# Designing a nanobody against an ABM domain-containing protein

The target is an ABM domain-containing protein: MLGPRHRRARDGVAFAVVIEVDNSREDPEEGRRGLREELLPVLRGLPGFQSAQLMAAHERGLGFACVVFATREQAEELAGWFTVGAVIRPGVTVVRNEVIEVVASA

The starting nanobody, numbered sequentially along the chain, is: QVQLQESGGGLVQAGGSLRLSCAASGGTVNLFYMAWFRQAPGKAREFAAGINLKLGITDYEDSVKGRFTISRDNAKNTMYLQMNSLKPEDTAVYYCAASSYFSARVLVSESDYDYWGKGTQVTVSS

The two are predicted to dock like this:
């Protein structure tokens, strides 16, 4: 009987992709539609997806996403799609992108 | 800056086949969608086929469905259009286009695309 691969799995440890965007040039209603109808369905289909919080404060030109995956590698895959400086929708530019451990959630 | 280079156009008899290629270079990591548009003589440039580079999902304009197949080779940053059972009405300049917009929908409008190739002529004779 072969054992598991030598790569350690960390049960219960999850990783978030934390993305901040400048959405100051985006129409707020189009922004909300895009998040609900275009981005969220794609995220739900990604390997290891656990949850997403997609947030916007258009009065401050701020969009923020916290997308949780089962492994660091899965989170890093998504993070690599949204490099800092990328224009990912009309009027939406990535200003920060980090992969960090989820310490606690409710 | 992303640059797109088409190749593979030419003259072919009706019923024949051609394979178009579009090589992408530059900041290609941020590309989410690539497509072929075509412009027949005297007509507007229109969507023909597209592929979501992250999800692999493809879509086709009705008149080419079943005859054209879009594909990609991520290792070469190249998109292909296999065109079979060609007809005279397929005669057009074919353009490669690319978008950095992340979307689950099909991107059929020219305004959805940031980057464009110079085009390659396809001529189908009867």
């Amino acid at each position: 009987m072969l054992g598991p691969r030598h790569r350690r799995a960390r049960d219960g440890v999850a990783f978030a992709v934390v993305i901040e965007v400048d959405n100051s040039r985006e129409d707020p209603e189009e922004g909300r539609r895009g998040l609900r109808e275009e981005l969220l369905p794609v995220l739900r289909g990604l390997p290891g997806f656990q949850s997403a919080q997609l947030m916007a404060a258009h009065e401050r030109g701020l969009g923020f996403a916290c997308v949780v995956f089962a492994t660091r590698e899965q989170a890093e895959e998504l993070a690599g799609w949204f490099t800092v400086g990328a224009v990912i929708r009309p009027g939406v530019t990535v200003v920060r992108n980090e992969v960090i451990e989820v310490v606690a959630s409710a | 800056q992303v640059q797109l280079q088409e190749s593979g156009g030419g003259l072919v008899q009706a019923g024949g086949s051609l394979r178009l290629s579009c090589a992408a270079s530059g900041g290609t990591v941020n590309l989410f969608y690539m497509a072929w548009f075509r412009q027949a003589p005297g007509k507007a440039r229109e969507f023909a086929a597209g592929i979501n580079l992250k999800l692999g999902i493809t879509d086709y304009e009705d008149s080419v469905k079943g005859r054209f197949t879009i594909s990609r080779d991520n290792a070469k940053n190249t998109m292909y259009l296999q065109m079979n059972s060609l007809k005279p009405e397929d005669t057009a300049v074919y353009y490669c286009a690319a978008s950095s917009y992340f979307s689950a929908r099909v991107l059929v409008s020219e305004s959805d695309y940031d980057y464009w190739g110079k085009g390659t002529q396809v001529t189908v004779s009867s």

All structures here are predictions, and the changes in binding are computed from them rather than measured.

## CDR3 and the target loop from I88 to P90

Round 1 makes two substitutions in the binder's CDR3, Y to S at position 101 and F to Y at position 102. Y101 lies against target R89 and P90. F102 contacts the target's hydrophobic L39, V42, W81 and F82, and its backbone hydrogen bonds to that of I88. The sequence containing this pair is predicted to bind far more loosely, so the starting sequence remains the working design. No reliable placement emerges for the variant. Serine is probably too small and polar to replace a ring resting on proline and arginine.

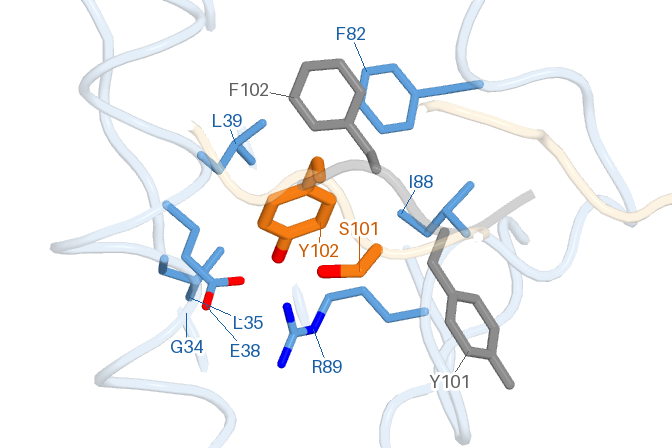
Y to S at position 101 and F to Y at position 102, with old side chains gray, new ones orange, and target residues including L39, I88 and R89 blue. Throughout, dashed lines are the polar contacts of just the one model drawn; the text counts only contacts that most of the models share.

Round 2 pairs Y to F at position 101 with F to Y at position 102, starting from those same contacts. This variant gains predicted affinity and becomes the working design. F101 covers target I88 as well as R89 and P90. Y102 keeps the backbone bond and its contacts with target L39 and F82, but trades V42 and W81 for G34, E38, I88 and R89. The two variants so far differ only at position 101, which suggests that the ring there matters and its hydroxyl is dispensable. The gain over the start belongs to the pair.

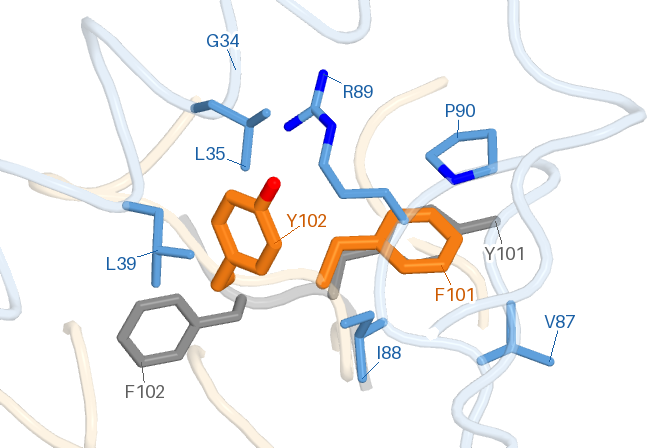
Y to F at position 101 and F to Y at position 102, near target G34, L39 and V87 through P90.

## Around target V42, W81 and V87

Round 3 tries L to I at position 55 in CDR2, where the leucine touches target V42. After this substitution, the computed affinity is higher, and I55 is carried forward. Isoleucine still sits on V42, while binder N30 picks up a hydrogen bond to the backbone of target G80 and a contact with W81. Branching closer to the backbone may seat the nanobody a little differently, though the contact at 55 does not itself explain the gain.

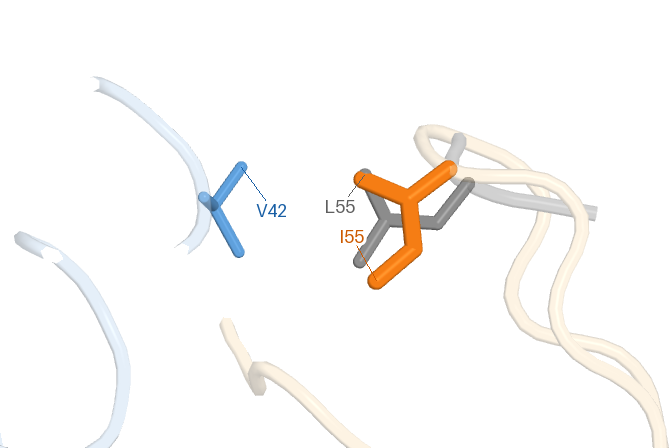
L to I at position 55, beside target V42.

Round 4 combines S to A at position 100 with F to M at position 101. S100 hydrogen bonds to the backbone of target V87, and F101 covers I88 through P90. The predicted consequence is greatly weakened binding, and neither substitution is kept. The variant's position on the target is uncertain. Alanine has no hydroxyl to offer, and flexible methionine may be a poor stand-in for a flat ring despite being hydrophobic.

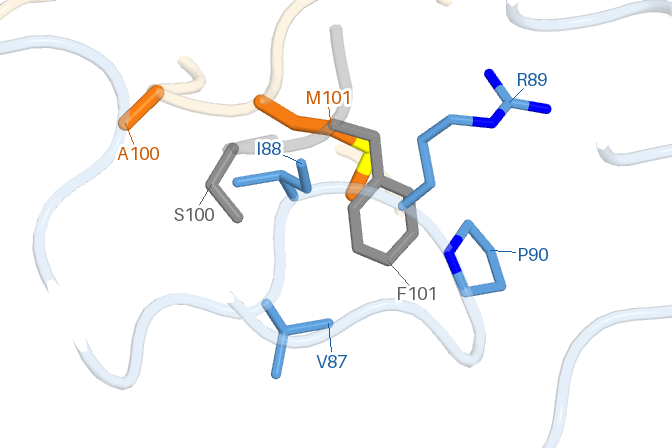
S to A at position 100 and F to M at position 101, with target V87 through P90.

Round 5 changes F to G at position 32 in CDR1 and Y to F at position 102. F32 rests on target W81 and F82, while Y102 sits between the target's E38 helix and I88 loop. As far as modelled binding goes, the pair is highly detrimental and is dropped. There is no dependable structure to inspect. Since the starting design accommodates F102, the likelier cause is glycine, which removes an aromatic contact and loosens the backbone.

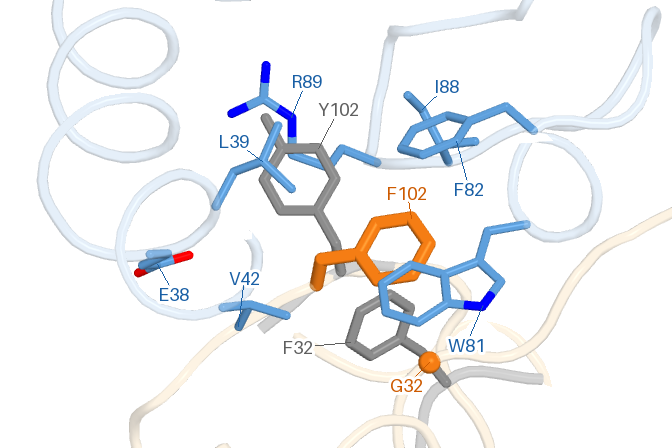
F to G at position 32 and Y to F at position 102, near target L39, W81, F82 and I88.

Round 6 brings N to Y at position 30 and S to G at position 100. N30 bonds to the target backbone at G80 and touches W81, and S100 bonds to it at V87. Compared with the working design, these produce far looser predicted binding, with no clear docking position. Tyrosine may crowd its site or glycine may make CDR3 too mobile, but the effects cannot be separated.

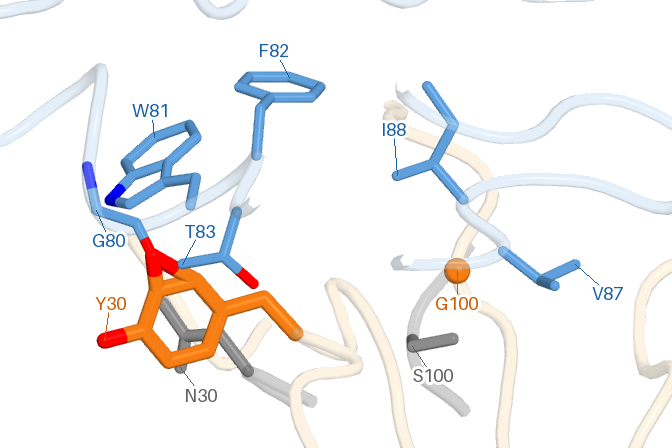
N to Y at position 30 and S to G at position 100, with target G80 through T83, V87 and I88.

Round 7 makes a single substitution, F to N at position 101, replacing the ring on target I88, R89 and P90. The sequence containing it is expected to bind much more loosely, so F101 stays. The new contacts are uncertain, but here the loss belongs to one position. As with serine, a small polar side chain probably leaves this stretch of the target loop uncovered.

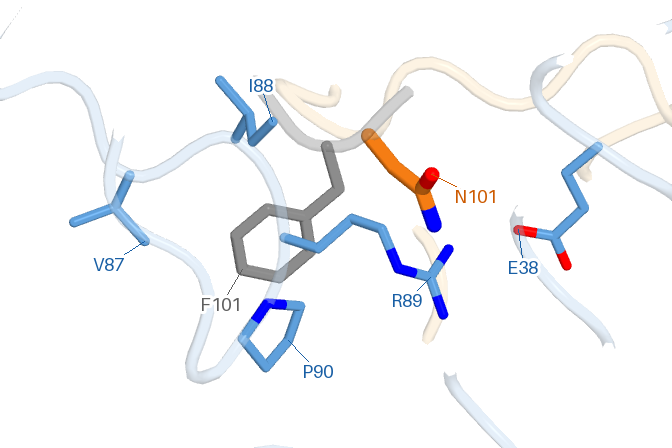
F to N at position 101, with target E38 and V87 through P90.

## The target helices at E38 and W81

Round 8 tests S to A at position 100 with A to S at position 104. S100 bonds to target V87, while A104 hydrogen bonds through its backbone to target E38 and nestles against E38 and P41. The variant loses predicted affinity and is set aside. A100 only grazes target V87 and I88. S104 bonds to target E38 and the E37 backbone, but gives up P41 and the backbone-to-backbone bond with E38. Elsewhere, binder N30 loses its bond to target G80, and binder I55 leaves V42.

The new polar contacts apparently fail to repay what is lost. Because the nanobody still docks with A100, methionine at 101 now looks like the larger problem in round 4.

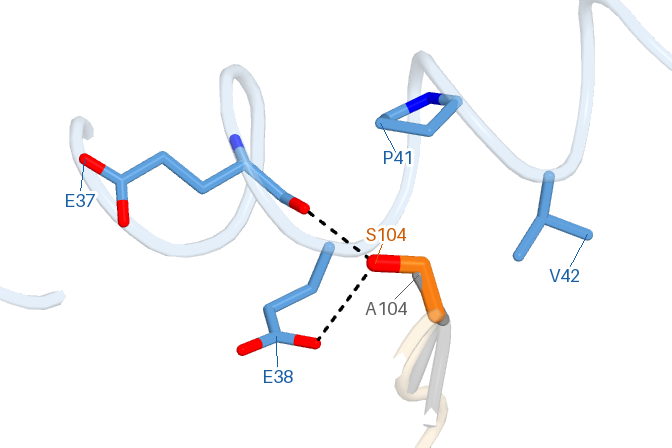
A to S at position 104, with target E37, E38, P41 and V42.

Round 9 swaps K to R at position 54, where the CDR2 lysine lies against target W81. After the swap, the modelled affinity is far lower, and the working design keeps K54. Arginine still touches W81, and the only contact lost is the bond from binder N30 to target G80. That hardly explains so large a drop, but preserving the charge is evidently not enough.

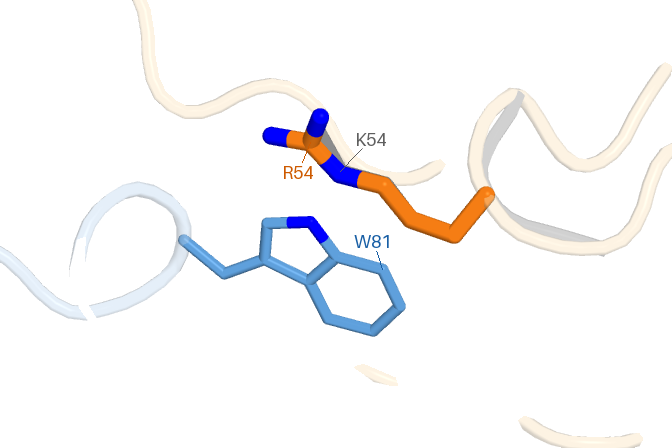
K to R at position 54, beside target W81.

Round 10 introduces F to L at position 101 and S to T at position 103. F101 lies along target I88 through P90, and S103 hydrogen bonds to target E38. The computed consequence is severely weakened binding without a trustworthy docked structure, so both are discarded. Leucine lacks the ring's broad face, and threonine keeps a hydroxyl but adds a methyl group that may not fit. Either could be responsible.

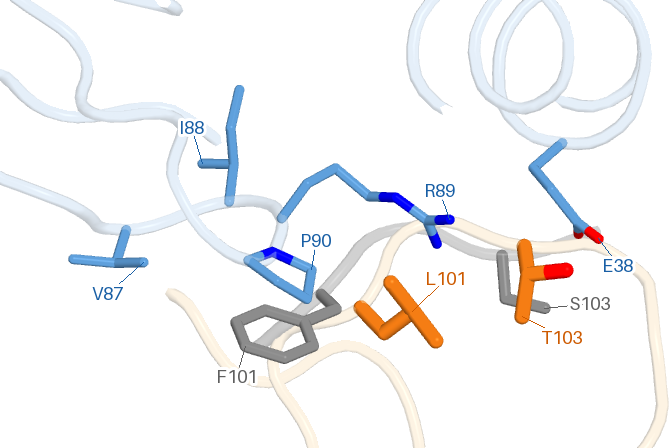
F to L at position 101 and S to T at position 103, overlaid on the earlier design's pose, with target E38 and V87 through P90.

Round 11 tries A to Y at position 104 alone. The alanine sits against target E38 and P41, with its backbone bonded to E38. For predicted binding, this is strongly detrimental, and A104 stays. The variant cannot be placed with confidence. With the binder's backbone so near the helix, there is probably no room for a large ring.

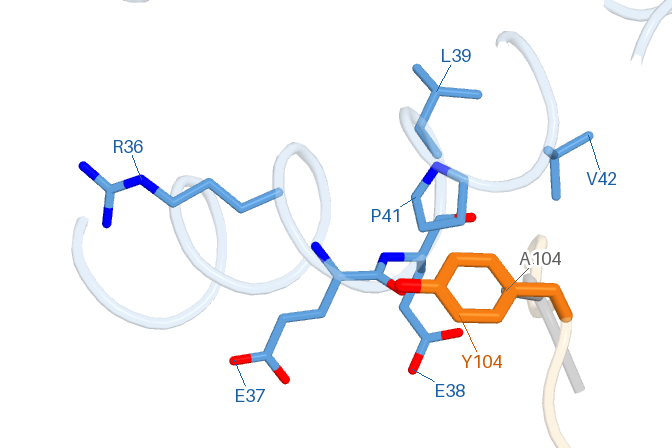
A to Y at position 104, overlaid on the earlier design's pose, with target R36 through L39, P41 and V42.

## CDR1 and the target patch from G80 to T83

Round 12 makes N to Q at position 30 and S to W at position 100, replacing residues that bond to the target backbone at G80 and V87, respectively. Relative to the working design, the pair produces much looser modelled binding and no settled docking position. Tryptophan may be too bulky and rigid beside the target loop, and glutamine's extra methylene could misplace its amide.

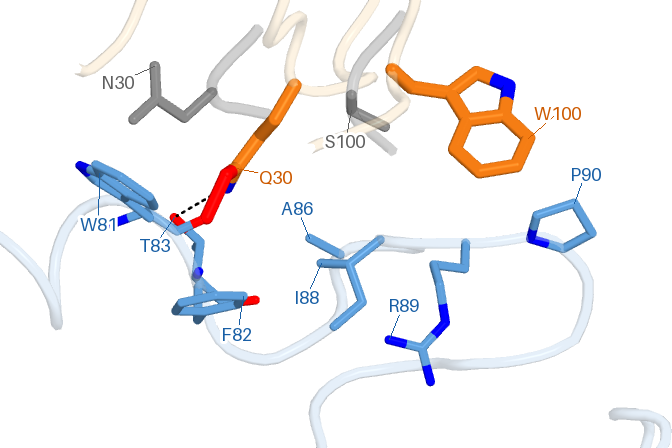
N to Q at position 30 and S to W at position 100, near target W81, T83, A86 and I88.

Round 13 changes V to K at position 29 and Y to V at position 33, two CDR1 residues with no consistent target contact. The sequence containing both is predicted to bind more tightly and becomes the working design. K29 just brushes target G80 and W81, and V33 still has no regular partner. Binder N30 leaves G80 and W81 to hydrogen bond with target T83, and binder R105 adds close contact with target E38.

The benefit may be indirect, through the shape of CDR1, and neither substitution can claim it alone. The bond to target G80 also appears expendable, making it a doubtful explanation for round 9.

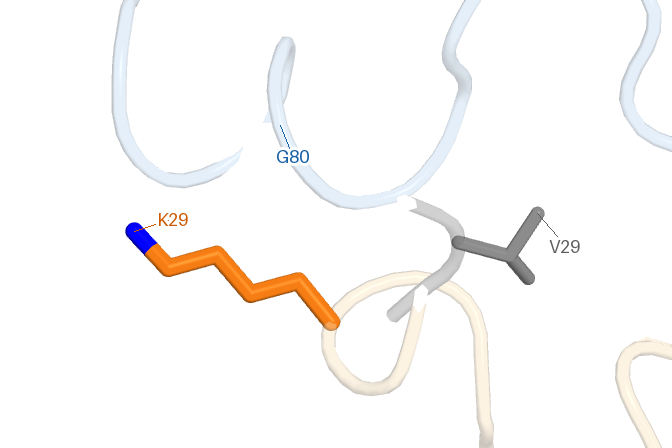
V to K at position 29 near target G80, with the old binder overlaid on the new pose.

Round 14 combines F to Y at position 32 with S to K at position 103. F32 contacts target W81 and F82, and S103 bonds to target E38. The variant loses a great deal of predicted affinity and is not kept. Lysine beside a glutamate might suggest a salt bridge, but no reliable structure supports one. It may be too long for the site, or the hydroxyl of Y32 may be unwelcome in an aromatic patch.

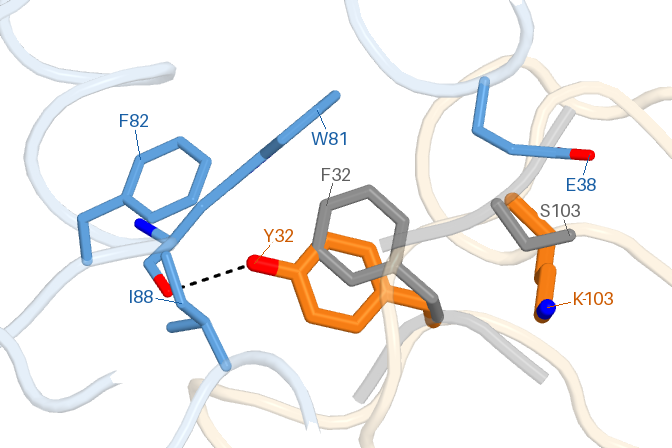
F to Y at position 32 and S to K at position 103, with target E38, W81, F82 and I88.

Round 15 puts K to R at position 54 together with S to G at position 103, altering partners of target W81 and E38, respectively. After these substitutions, the computed affinity is far lower, and the working design stands. R54 stays on W81, G103 only skims target E38 and V42, and binder Y102 adds a backbone hydrogen bond to target R89. Arginine alone already causes a large drop in round 9, so the cost of losing the serine's bond is unclear.

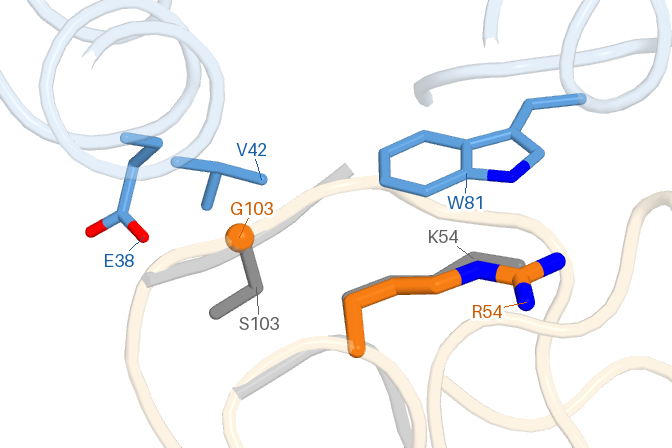
K to R at position 54 and S to G at position 103, with target E38, V42 and W81.

## CDR3 between target V87 and E38

Round 16 tries S to M at position 100 and F to Y at position 101, replacing the serine bonded to target V87 and the ring on I88 through P90. The predicted consequence is roughly preserved binding, and the working design is unchanged. M100 trades the hydrogen bond for contact with target A86, and Y101 spans V87 through P90. Binder N30 gains a bond to the backbone of target W81 and binder F32 reaches V42, while binder A104 loses P41. The serine's bond therefore seems replaceable, perhaps when other contacts compensate.

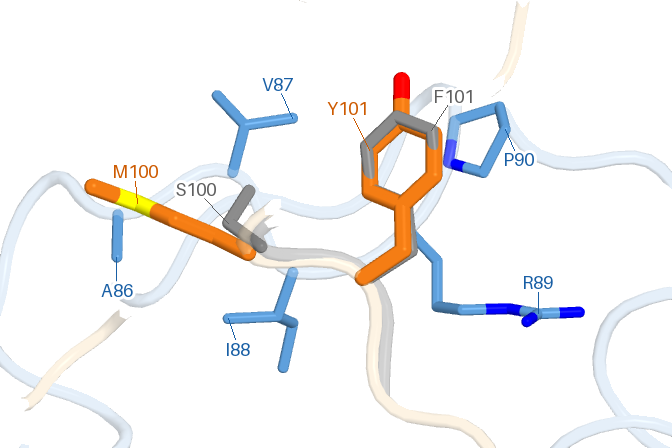
S to M at position 100 and F to Y at position 101, with target A86 through P90.

Round 17 introduces N to D at position 30 and S to D at position 100, where the existing residues bond to target T83 and the V87 backbone. As far as predicted binding goes, this is very detrimental, and both are dropped. D30 makes only glancing contact with target G80 and W81, as does D100 with V87 and I88. Binder F101 gains target V87, but binder A104 and R105 each lose part of their hold on E38. A charged aspartate side chain cannot donate a hydrogen bond and is costly to strip of water, which may hurt at either site.

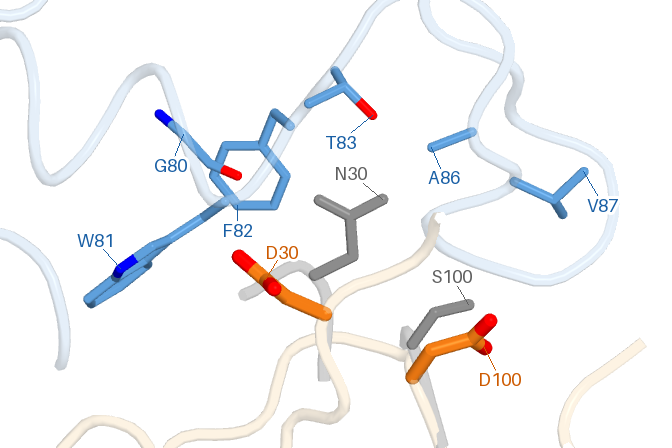
N to D at position 30 and S to D at position 100, with target G80 through T83, A86 and V87.

Round 18 pairs F to Y at position 32 with Y to I at position 102. Both existing rings touch target F82, with F32 also on W81 and Y102 bridging the target's helix and loop. Against the working design, the pair gives far looser expected binding and no convincing placement. Isoleucine probably cannot span the same gap, although Y32 also appears in round 14 and may share the blame.

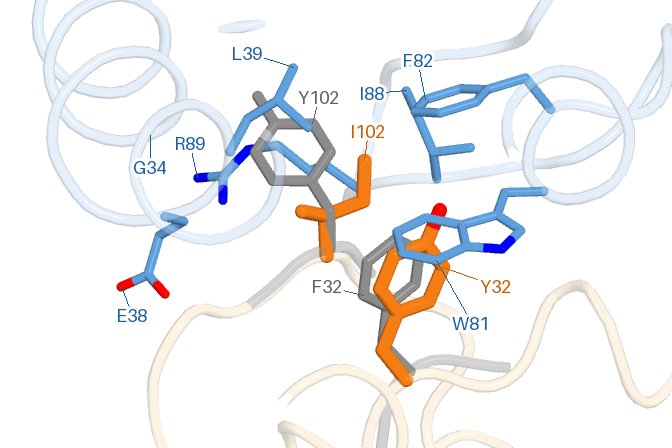
F to Y at position 32 and Y to I at position 102, near target E38, L39, W81, F82 and I88.

Round 19 makes S to D at position 100 and R to T at position 105. S100 bonds to target V87. R105 lies against target E38 and forms a salt bridge with it, though it also sits near the target's positively charged R33. The sequence containing both is predicted to bind far more loosely and is not adopted. Its docking is unresolved. Removing a positive charge while adding a negative one plausibly disfavors the approach to E38, outweighing any relief near R33.

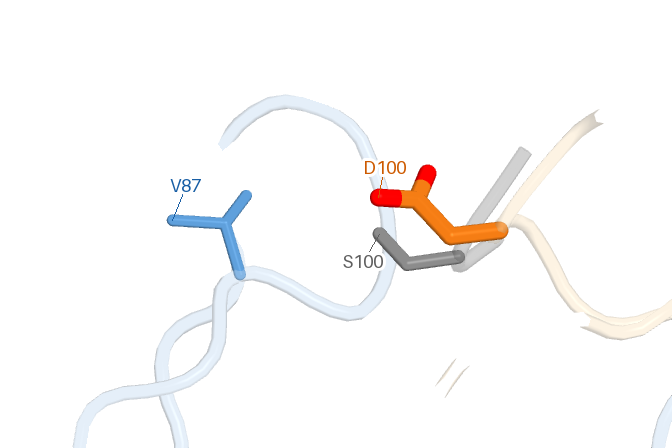
S to D at position 100, beside target V87.

## The whole interface

The best design overall is the one from round 13, predicted to bind far better than the start. It carries V to K at position 29, Y to V at position 33, L to I at position 55, Y to F at position 101 and F to Y at position 102.

Its sequence is: QVQLQESGGGLVQAGGSLRLSCAASGGTKNLFVMAWFRQAPGKAREFAAGINLKIGITDYEDSVKGRFTISRDNAKNTMYLQMNSLKPEDTAVYYCAASSFYSARVLVSESDYDYWGKGTQVTVSS

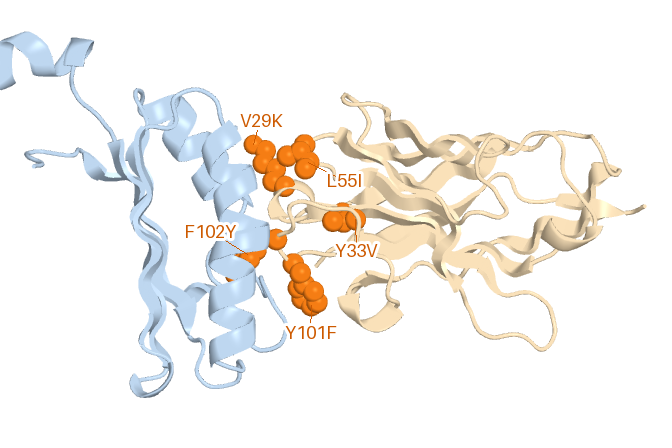
The final complex, with the target pale blue, the binder pale orange, and side chains that differ from the start as orange spheres.

The predictions favor a binder built around aromatic side chains: F32 on target W81 and F82, F or possibly Y at 101 along target I88 through P90, and Y102 between helix and loop, its backbone bonded to target I88. The evidence is clearest at 101, where every variant without a ring fares much worse, although only asparagine is tried alone.

Facing target E38, the favored arrangement is a small hydrogen bond donor at binder position 103, alanine at 104 and positively charged arginine at 105. In CDR2, single substitutions favor isoleucine over leucine at 55, against target V42, and lysine over arginine at 54, against target W81. Neutral polar residues suit binder positions 30 and 100, though M100 is tolerated alongside Y101. Binder K29 and V33 are favored as a pair, despite making little direct contact.

The predictions argue against a large ring at 104, arginine at 54 and small polar residues at 101. With less certainty, because those substitutions come in pairs, they also disfavor replacing F32 or S103, removing the ring at 102, losing R105, and placing aspartate at 30 or 100.